Client: How does an antibody grip a surface that mixes acidic side chains, which are costly to strip of water, with aromatic rings and exposed backbone? My target is a HicB family antitoxin from a type II toxin-antitoxin system.

Target: MQVFVVYETKESWAECNSYGEPAKYDVTAGVCSTEDKAQALVDQLKEGQEAFPPEDRSEFHFDEFTLDGELP

Starting antibody Fv: VH: QVQLQESGPGLVKPSETLSVTCTVSGGSISSRFYVWGWIRQPPGKGLEWIGSIFSDGSTDYNPSLKSRVTISVDTSKNQFSLKLSSVTAADTAVYYCARGREELSNRYGDYRSGAFQHWGQGTLVTVSS VL: DIQMTQSPSTLSASVGDSVTITCRASQSVSKVLAWYQQKPGKAPKLLIYKASRLESGVPSRFSGSGSGTEFTLTISSLQPDDFATYYCQQYYSSSTTFGQGTKLEIK

Predicted structure:
């Protein structure tokens, strides 16, 4: 059985590199049963940040996994 | 535009519980990406953060107040509330509610906070016999 | 807790002057620092976030700089509307803290 995990890519200012640039990392935003639902959730999350300045907005994506399966 | 408005009792007797409610309009208390905070200011003094609540229901409290503070959400009314127990005259202040954009300082979520972009107008609560 | 110390406590200046207010943190807060303006009887207003990013609607004569433990707010060409109290806030840790405030008075 396939699931689609939606991620938000955020910046961490506690984990800056030697140039003072923030590290990027993913946090889980949702789990969907289909690719179409995962894309809809990505679109909804982007819409939730439309009021943010572009430089403050997160990036979003999803990956496919097999339920009860080995991680790729 | 999101608007926040505090409502509170005005006067509270010592040793009782102070309760203030923030009503949110023009946005949802359940919206992702925001932190909801309580900040107070004693007359003529500076700002003191009391605590914050996040969309997942988790809370962070000022360590100096933590034993007396509870922050809660009522999603059906689009409100969040502050309770501060065992009050004294030192708790007399203007109480502000505020919304900020949530920042995570690291990937493990050890540090969640925000700069407060939108504030209510404040409500004075006086602790007096 | 991360302590935030502002200097000076009070600053007198004239319209047209440029002024600098300093905020020092007891330990590094990276760039996770905000500046607020507050006028009597009003809620604080966010001016600067992430040390140097100007909040929407804030005049460009306001600027912020710094990283780690030392931060400045600069107000160039002071206007009558700028006489107020200013607060810094670290929001690097979950226990966010404000500086004690700097009152900017007309000379």
């Amino acid at each position: 059985m396939q699931v689609f995990v939606v991620y938000e890519t955020k910046e961490s200012w506690a984990e800056c590199n030697s140039y003072g640039e923030p590290a990027k990392y993913d946090v889980t935003a949702g789990v969907c049963s289909t690719e179409d639902k995962a894309q809809a959730l990505v679109d909804q999350l982007k819409e939730g940040q439309e009021a943010f300045p572009p430089e403050d907005r997160s990036e979003f994506h999803f990956d496919e996994f097999t339920l009860d399966g080995e991680l790729p | 535009q999101v608007q926040l408005q505090e409502s509170g009792p005005g006067l509270v007797k010592p040793s009782e519980t102070l309760s203030v409610t923030c009503t949110v309009s023009g946005g949802s208390i359940s919206s992702r990406f925001y932190v909801w905070g309580w900040i107070r200011q004693p007359p003529g003094k500076g700002l003191e953060w009391i605590g914050s609540i996040f969309s997942d229901g988790s809370t962070d409290y000022n360590p100096s107040l933590k034993s007396r503070v509870t922050i809660s959400v009522d999603t059906s009314k689009n409100q969040f509330s502050l309770k501060l127990s065992s009050v004294t005259a030192a708790d007399t202040a203007v109480y502000y509610c505020a919304r900020g954009r949530e920042e995570l300082s690291n990937r493990y979520g050890d540090y969640r906070s925000g700069a407060f972009q939108h504030w209510g107008q404040g409500t004075l609560v006086t602790v007096s016999s | 807790d991360i302590q935030m110390t502002q200097s000076p406590s009070t600053l007198s200046a004239s319209v047209g002057d440029s002024v600098t207010i300093t905020c020092r943190a007891s330990q590094s807060v990276s760039k996770v620092l905000a500046w607020y303006q507050q006028k009597p009887g009003k809620a604080p207003k966010l001016l600067i976030y992430k040390a140097s990013r100007l909040e929407s609607g804030v005049p460009s004569r306001f600027s912020g700089s710094g990283s780690g433990t030392e931060f400045t707010l600069t107000i160039s060409s002071l206007q009558p509307d700028d006489f107020a109290t200013y607060y810094c806030q670290q929001y690097y840790s979950s226990s966010t803290t404000f500086g004690q405030g700097t009152k900017l008075e007309i000379k």

Consultant: In general, it has to replace the water it displaces with suitable polar partners while covering the nonpolar patches. Every structure and outcome here is a model's prediction, with no experiment behind it. Numbering is sequential along each chain; H: and L: mark the antibody's heavy and light chains, and target residues have no prefix. Each mutant is built on, and compared with, the best design so far, the incumbent.

Client: What does H:E102D do?

Consultant: Predicted binding is improved, and this mutant becomes the incumbent. In CDR-H3, H:E102 only grazes K10, whereas H:D102 hydrogen-bonds to it through its own backbone. The charge is the same, so the shorter side chain may simply let the loop settle better against the target's strand.

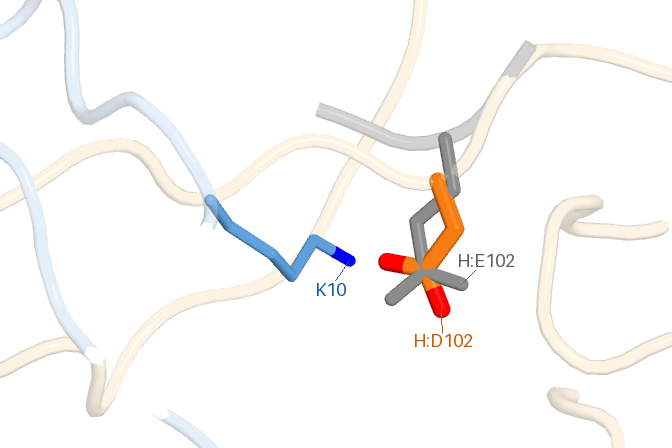
H:E102D beside target K10, with the old side chain in gray, the new one in orange and target residues in blue. Each close-up shows one of several predicted models, with close polar atoms joined by dashes; the text counts only contacts that most of the models share.

Client: And H:Y34E, in CDR-H1?

Consultant: It is predicted to be severely damaging. H:Y34 rests against F52, and with glutamate the complex can no longer be modelled reliably. Trading an aromatic neighbor for a charge probably suits that nonpolar ring poorly.

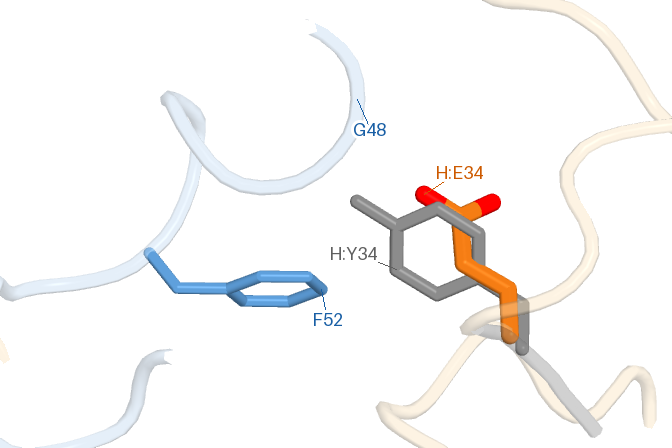
H:Y34E with target G48 and F52.

Client: What about H:R101N + H:R107N + L:Y49R + L:Y92F?

Consultant: Predicted binding is essentially unchanged, so the incumbent stays. H:N101 keeps the contact with F52 but gives up arginine's salt bridge to D56, while L:R49 forms one in place of tyrosine's hydrogen bond. H:R107 lies against Y25; H:N107 bonds to it through its backbone and touches E15. L:F92 still meets A14. Gains and losses may cancel, though their separate effects are unknown.

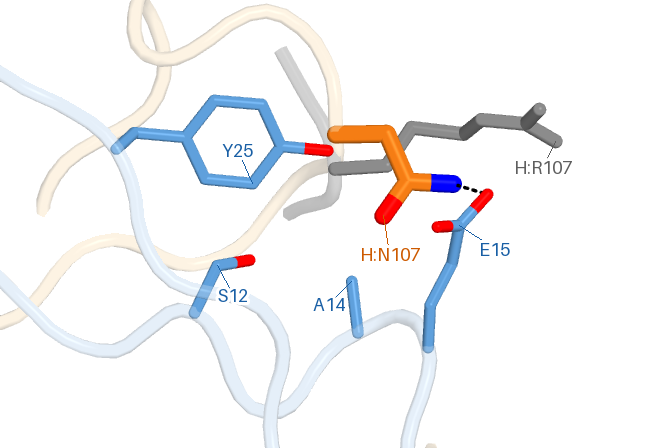
H:R107N with target S12, A14, E15 and Y25.

Client: How does H:Y34P fare?

Consultant: The calculation strongly disfavors it and finds no dependable binding arrangement. Proline removes the ring that meets F52 and constrains the backbone too. With both a charged and a nonpolar replacement faring badly, I infer that tyrosine's shape matters here.

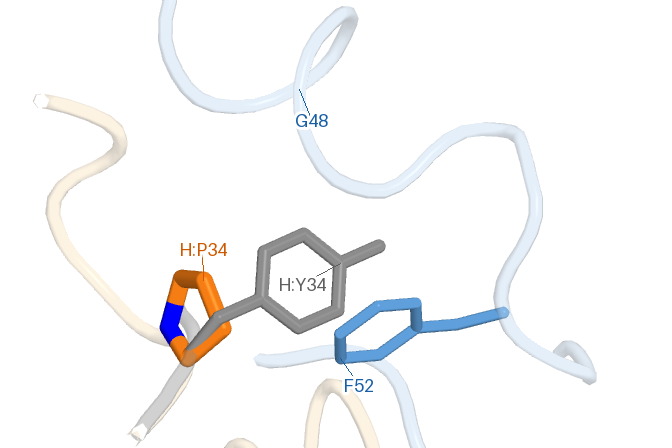
H:Y34P laid onto the earlier design's pose, with target G48 and F52.

Client: What happens with H:Y108R, in CDR-H3?

Consultant: Predicted binding is reduced. Neither side chain holds a consistent contact with the target. Elsewhere, H:N106 reaches E15 and H:Y111 reaches A14, while L:R53 leaves W13. These shifts do not clearly explain the result.

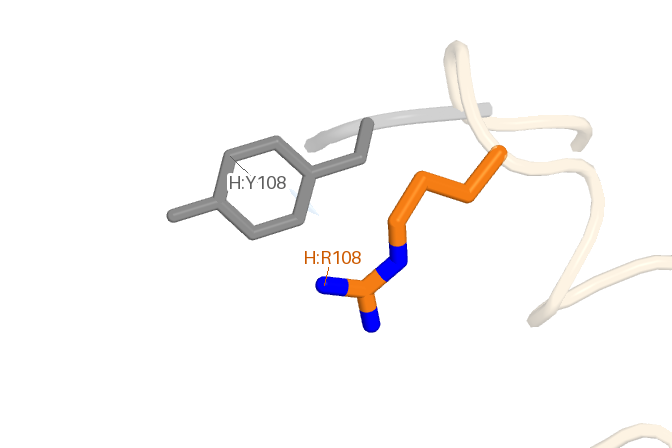
H:Y108R, with the old binder laid onto the new pose and no target residue near enough to draw.

Client: And L:S30Y, in CDR-L1?

Consultant: That replacement is predicted to diminish binding. L:S30 hydrogen-bonds to the backbone of W13 and touches A14. Tyrosine keeps only the A14 contact, and L:Y92 loses its own contact there. A small hydroxyl side chain seems better placed to reach this loop's backbone.

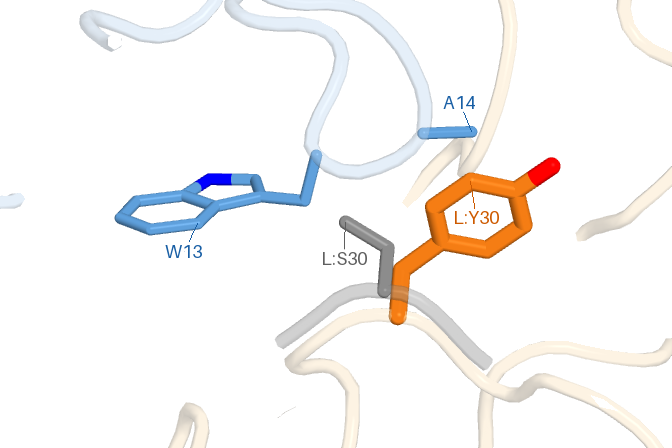
L:S30Y with target W13 and A14.

Client: What comes of H:R101K + H:S105G + H:N106M + L:K31Y?

Consultant: The combination is favored by the calculation and becomes the incumbent. H:K101 stays against F52, exchanging the salt bridge with D56 for close contact and a hydrogen bond to its backbone. H:S105 only brushes S12, but H:G105 takes over the backbone hydrogen bond to it from H:N106, whose methionine successor makes just glancing contact. L:Y31 retains the contact with W13 and extends to C16. Glycine may ease the loop's approach and tyrosine may cover more surface, but the gain belongs to the set.

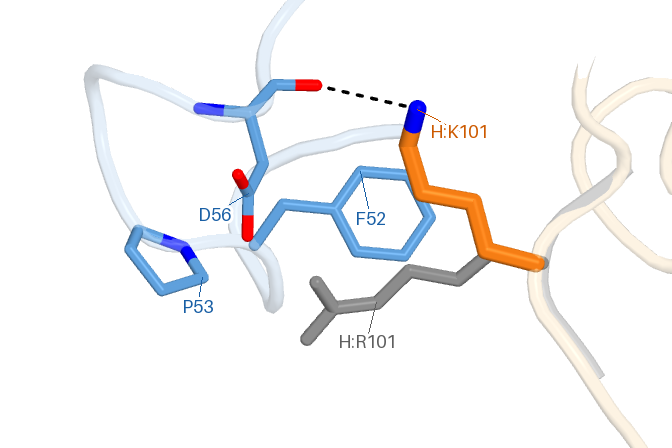
H:R101K with target F52, P53 and D56.

Client: How about H:L104D + L:S30G + L:Y49H + L:K50I?

Consultant: Predicted binding is greatly reduced. H:L104 lies across K10, S12 and Y25; aspartate gains a salt bridge to K10 and a hydrogen bond to Y25 but leaves S12. L:G30 loses the bond to the W13 backbone. L:H49 still hydrogen-bonds to D56 without fitting closely against it, and L:I50 keeps W13 but forfeits lysine's salt bridge to D56. The new polar contacts apparently cannot repay the combined losses.

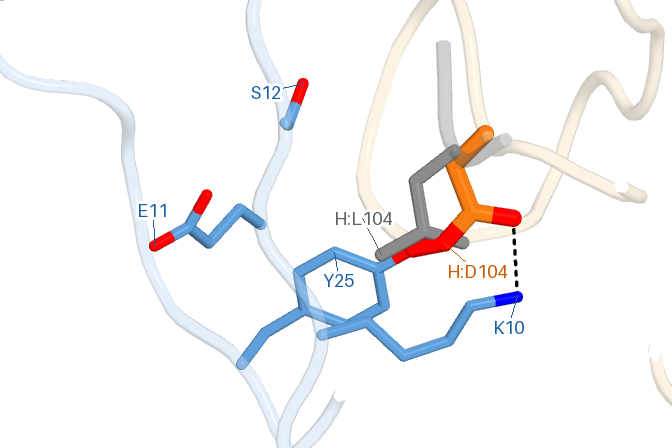
H:L104D with target K10, E11, S12 and Y25.

Client: What does L:Y49I do alone?

Consultant: It is disfavored by the calculation. This framework tyrosine both leans on D56 and hydrogen-bonds to it, while isoleucine hardly reaches it. H:Y108 gains a backbone bond to E15, but leaving the aspartate short of a polar partner probably costs more.

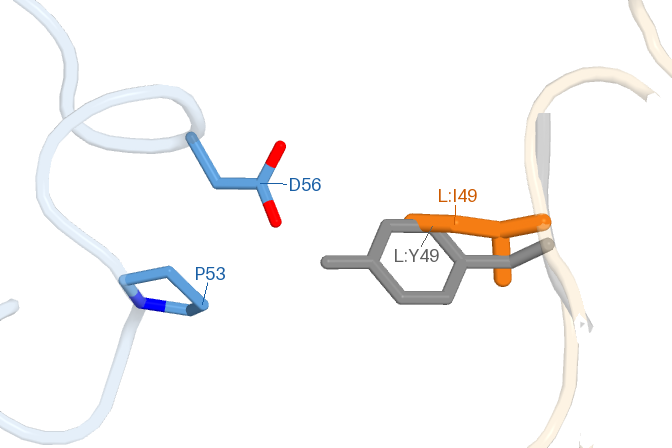
L:Y49I with target P53 and D56.

Client: And L:Y92A, in CDR-L3?

Consultant: It is predicted to boost binding, making it the incumbent. Tyrosine sits against A14, which alanine scarcely meets, yet H:Y108 and H:G109 gain backbone hydrogen bonds to E15. Removing the ring may give CDR-H3 room to settle, so a lost contact can be a good trade.

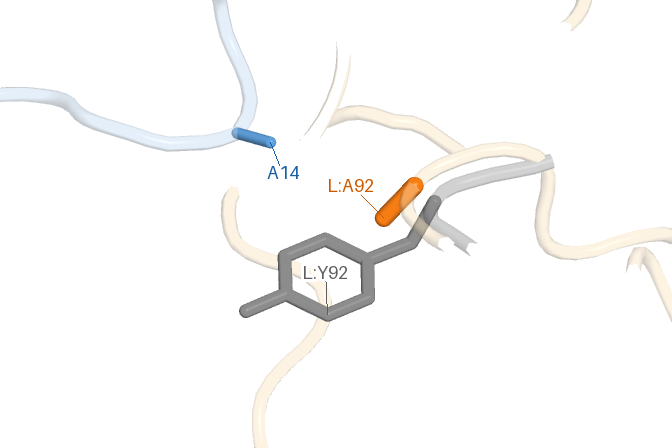
L:Y92A beside target A14.

Client: What is the outcome for H:G105D?

Consultant: Predicted binding is sharply reduced. Aspartate touches S12 and hydrogen-bonds to it, replacing glycine's backbone bond, and H:L104 gains a backbone bond to Y25. However, H:D102 loses its backbone bond to K10 and the salt bridge it has there in the incumbent, and H:K101 eases away from D56. Accommodating the side chain seems to disturb the neighboring stretch of loop.

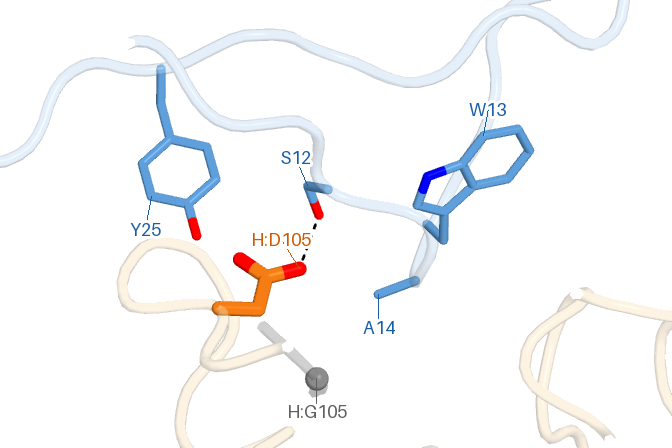
H:G105D, with the old binder laid onto the new pose, and target S12, W13, A14 and Y25.

Client: And within H:D56S + H:L104Y + H:G105D + L:A92Y?

Consultant: That set is predicted to be very damaging. The antibody's own position H:56 has no lasting target contact either way. H:Y104 swaps leucine's spread across K10, E11, S12 and Y25 for backbone bonds to K10 and Y25. H:D105 bonds to S12 and touches Y25, and L:Y92 only skims W13 and A14. The same H:D102 and H:K101 contacts disappear as with H:G105D alone, which suggests that the other replacements do not repair its effect.

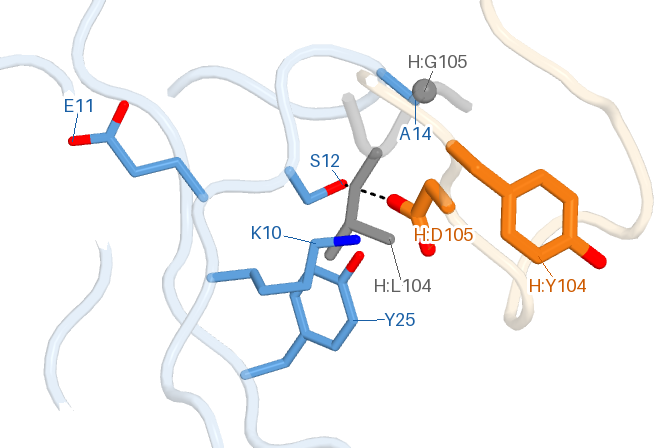
H:L104Y + H:G105D with target K10, E11, S12, A14 and Y25.

Client: What about L:S30D?

Consultant: The calculation disfavors it heavily. Aspartate keeps the A14 contact but, like tyrosine, loses the bond to the W13 backbone. H:R107 and H:Y108 also lose backbone bonds to E15, and H:L104 leaves E11. A carboxylate cannot donate a hydrogen bond as serine does, and it may be repelled by nearby E15.

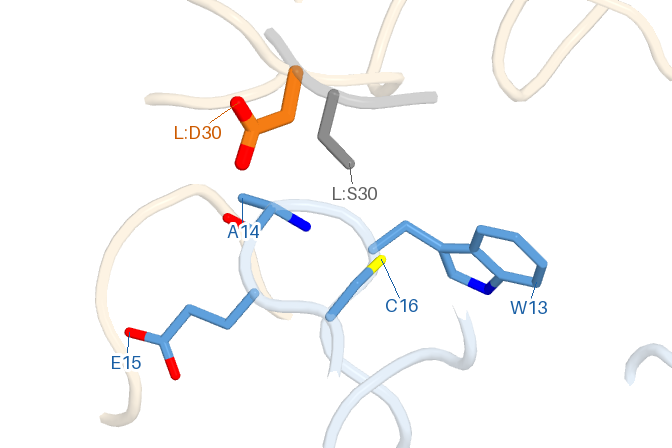
L:S30D with target W13, A14, E15 and C16.

Client: How does H:R32H + H:G105F + L:S30T + L:Y49F turn out?

Consultant: It is predicted to diminish binding greatly, and no trustworthy complex emerges. In the incumbent, H:R32 forms a salt bridge with E8, bonds to the T28 backbone and touches A29; histidine is shorter and mostly neutral. The other replacements add bulk near S12, branch the serine facing W13 and remove a hydroxyl facing D56. Any of these could contribute.

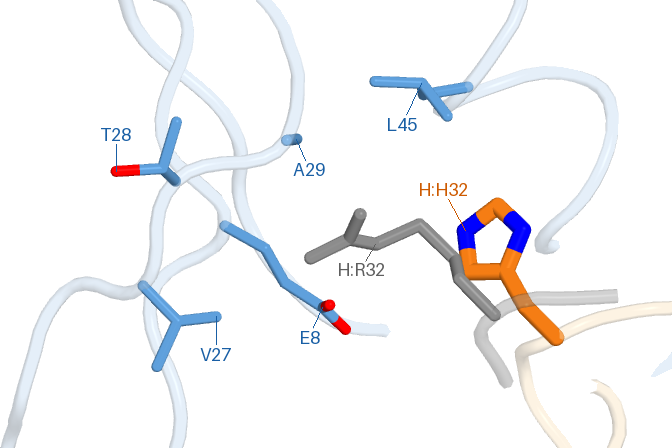
H:R32H with target E8, V27, T28, A29 and L45.

Client: What does H:G105S give?

Consultant: Predicted binding is reduced by this return to the starting residue. Serine only brushes S12 and A14, and the backbone bond to S12 passes to H:M106. H:L104 loses E11, while H:Y108 loses Y25 and its bond to E15. Together with the aspartate result, this suggests that even a small side chain here shifts the loop unfavorably.

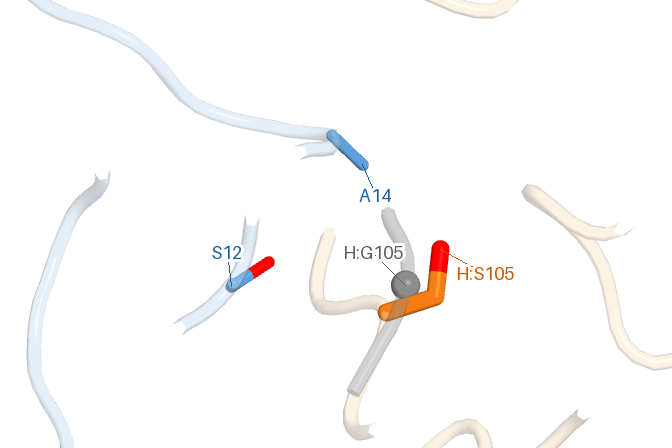
H:G105S with target S12 and A14.

Client: And H:K101Y?

Consultant: The replacement is predicted to be highly damaging, leaving the binding mode uncertain. Lysine lies along F52 and D56 and bonds to the D56 backbone. A broad, rigid ring may not fit where a slender chain does. Charge alone is a doubtful explanation, since asparagine is tolerated in an earlier combination, albeit alongside L:Y49R.

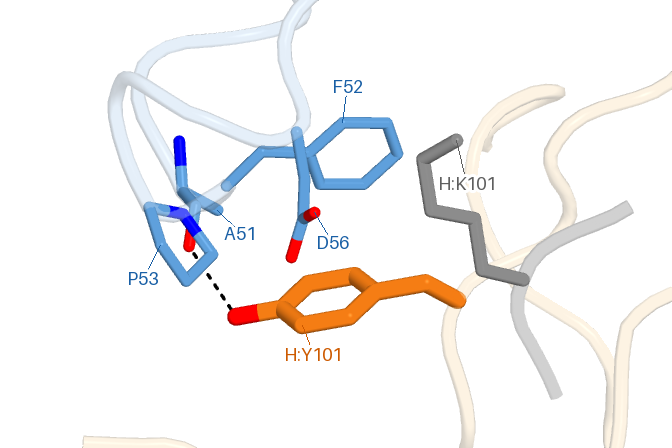
H:K101Y with target A51, F52, P53 and D56.

Client: What of H:R32K + H:F33P + H:G105S + L:R53F?

Consultant: It is strongly disfavored by the calculation, with no credible placement on the target. The incumbent's H:F33 nestles among L45, G48, Q49, F52 and F60, a space proline is unlikely to fill. The mutant also alters the arginine facing E8, gives up the glycine at S12 and removes the charge with which L:R53 pairs with D56. Only H:G105S has a separate result, so the blame cannot be divided.

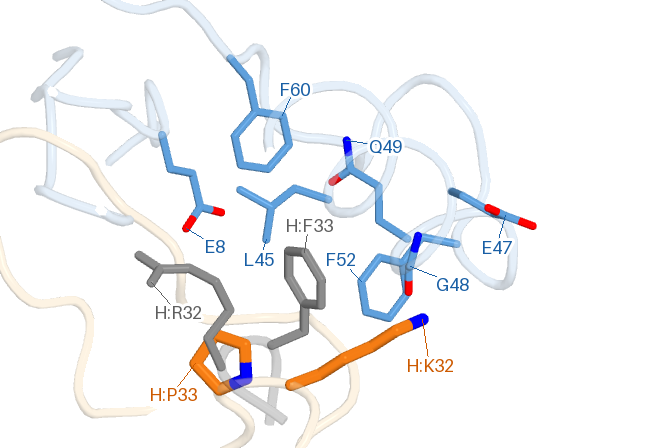
H:F33P + H:R32K laid onto the earlier design's pose, with target E8, L45, E47, G48, Q49, F52 and F60.

Client: Which design is best overall?

Consultant: The one carrying H:R101K + H:E102D + H:S105G + H:N106M + L:K31Y + L:Y92A. Its predicted binding is greatly improved over the start, and its interface is modelled with confidence.

Final design: VH: QVQLQESGPGLVKPSETLSVTCTVSGGSISSRFYVWGWIRQPPGKGLEWIGSIFSDGSTDYNPSLKSRVTISVDTSKNQFSLKLSSVTAADTAVYYCARGKDELGMRYGDYRSGAFQHWGQGTLVTVSS VL: DIQMTQSPSTLSASVGDSVTITCRASQSVSYVLAWYQQKPGKAPKLLIYKASRLESGVPSRFSGSGSGTEFTLTISSLQPDDFATYYCQQYASSSTTFGQGTKLEIK

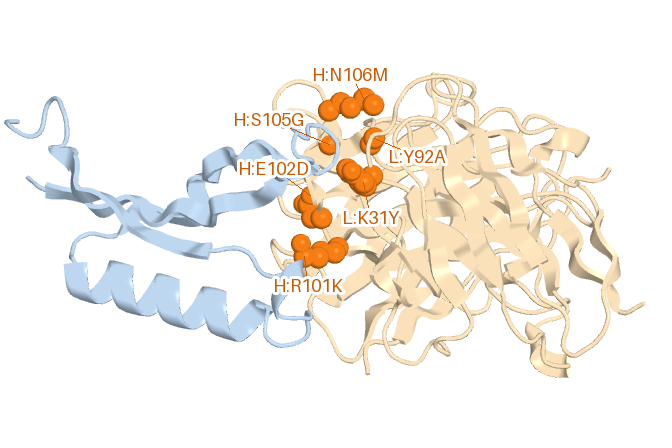
The whole final complex, with the target pale blue, the binder pale orange and side chains that differ from the start as orange spheres.

Client: So what does this target want from a binder?

Consultant: The predictions favor aromatic cover around F52, from H:Y34 and H:F33, although the latter is never varied alone. Around D56 they favor hydrogen-bond donors and positive charge, supplied by H:K101, L:Y49, L:K50 and L:R53, while H:R32 pairs with E8.

From K10 to E15, they favor a CDR-H3 that can bond through its backbone, with a short acid at H:102, leucine at H:104, glycine at H:105, tyrosine at H:108 and a small residue nearby at L:92. The W13 loop is best served by serine at L:30, with L:Y31 and L:V32 covering the adjacent surface.

The calculations argue against glutamate or proline at H:34, tyrosine at H:101, a side chain at H:105, bulk or negative charge at L:30, and isoleucine at L:49. Above all, they favor side chains that preserve the surrounding interactions over those that gain a local contact at their neighbors' expense.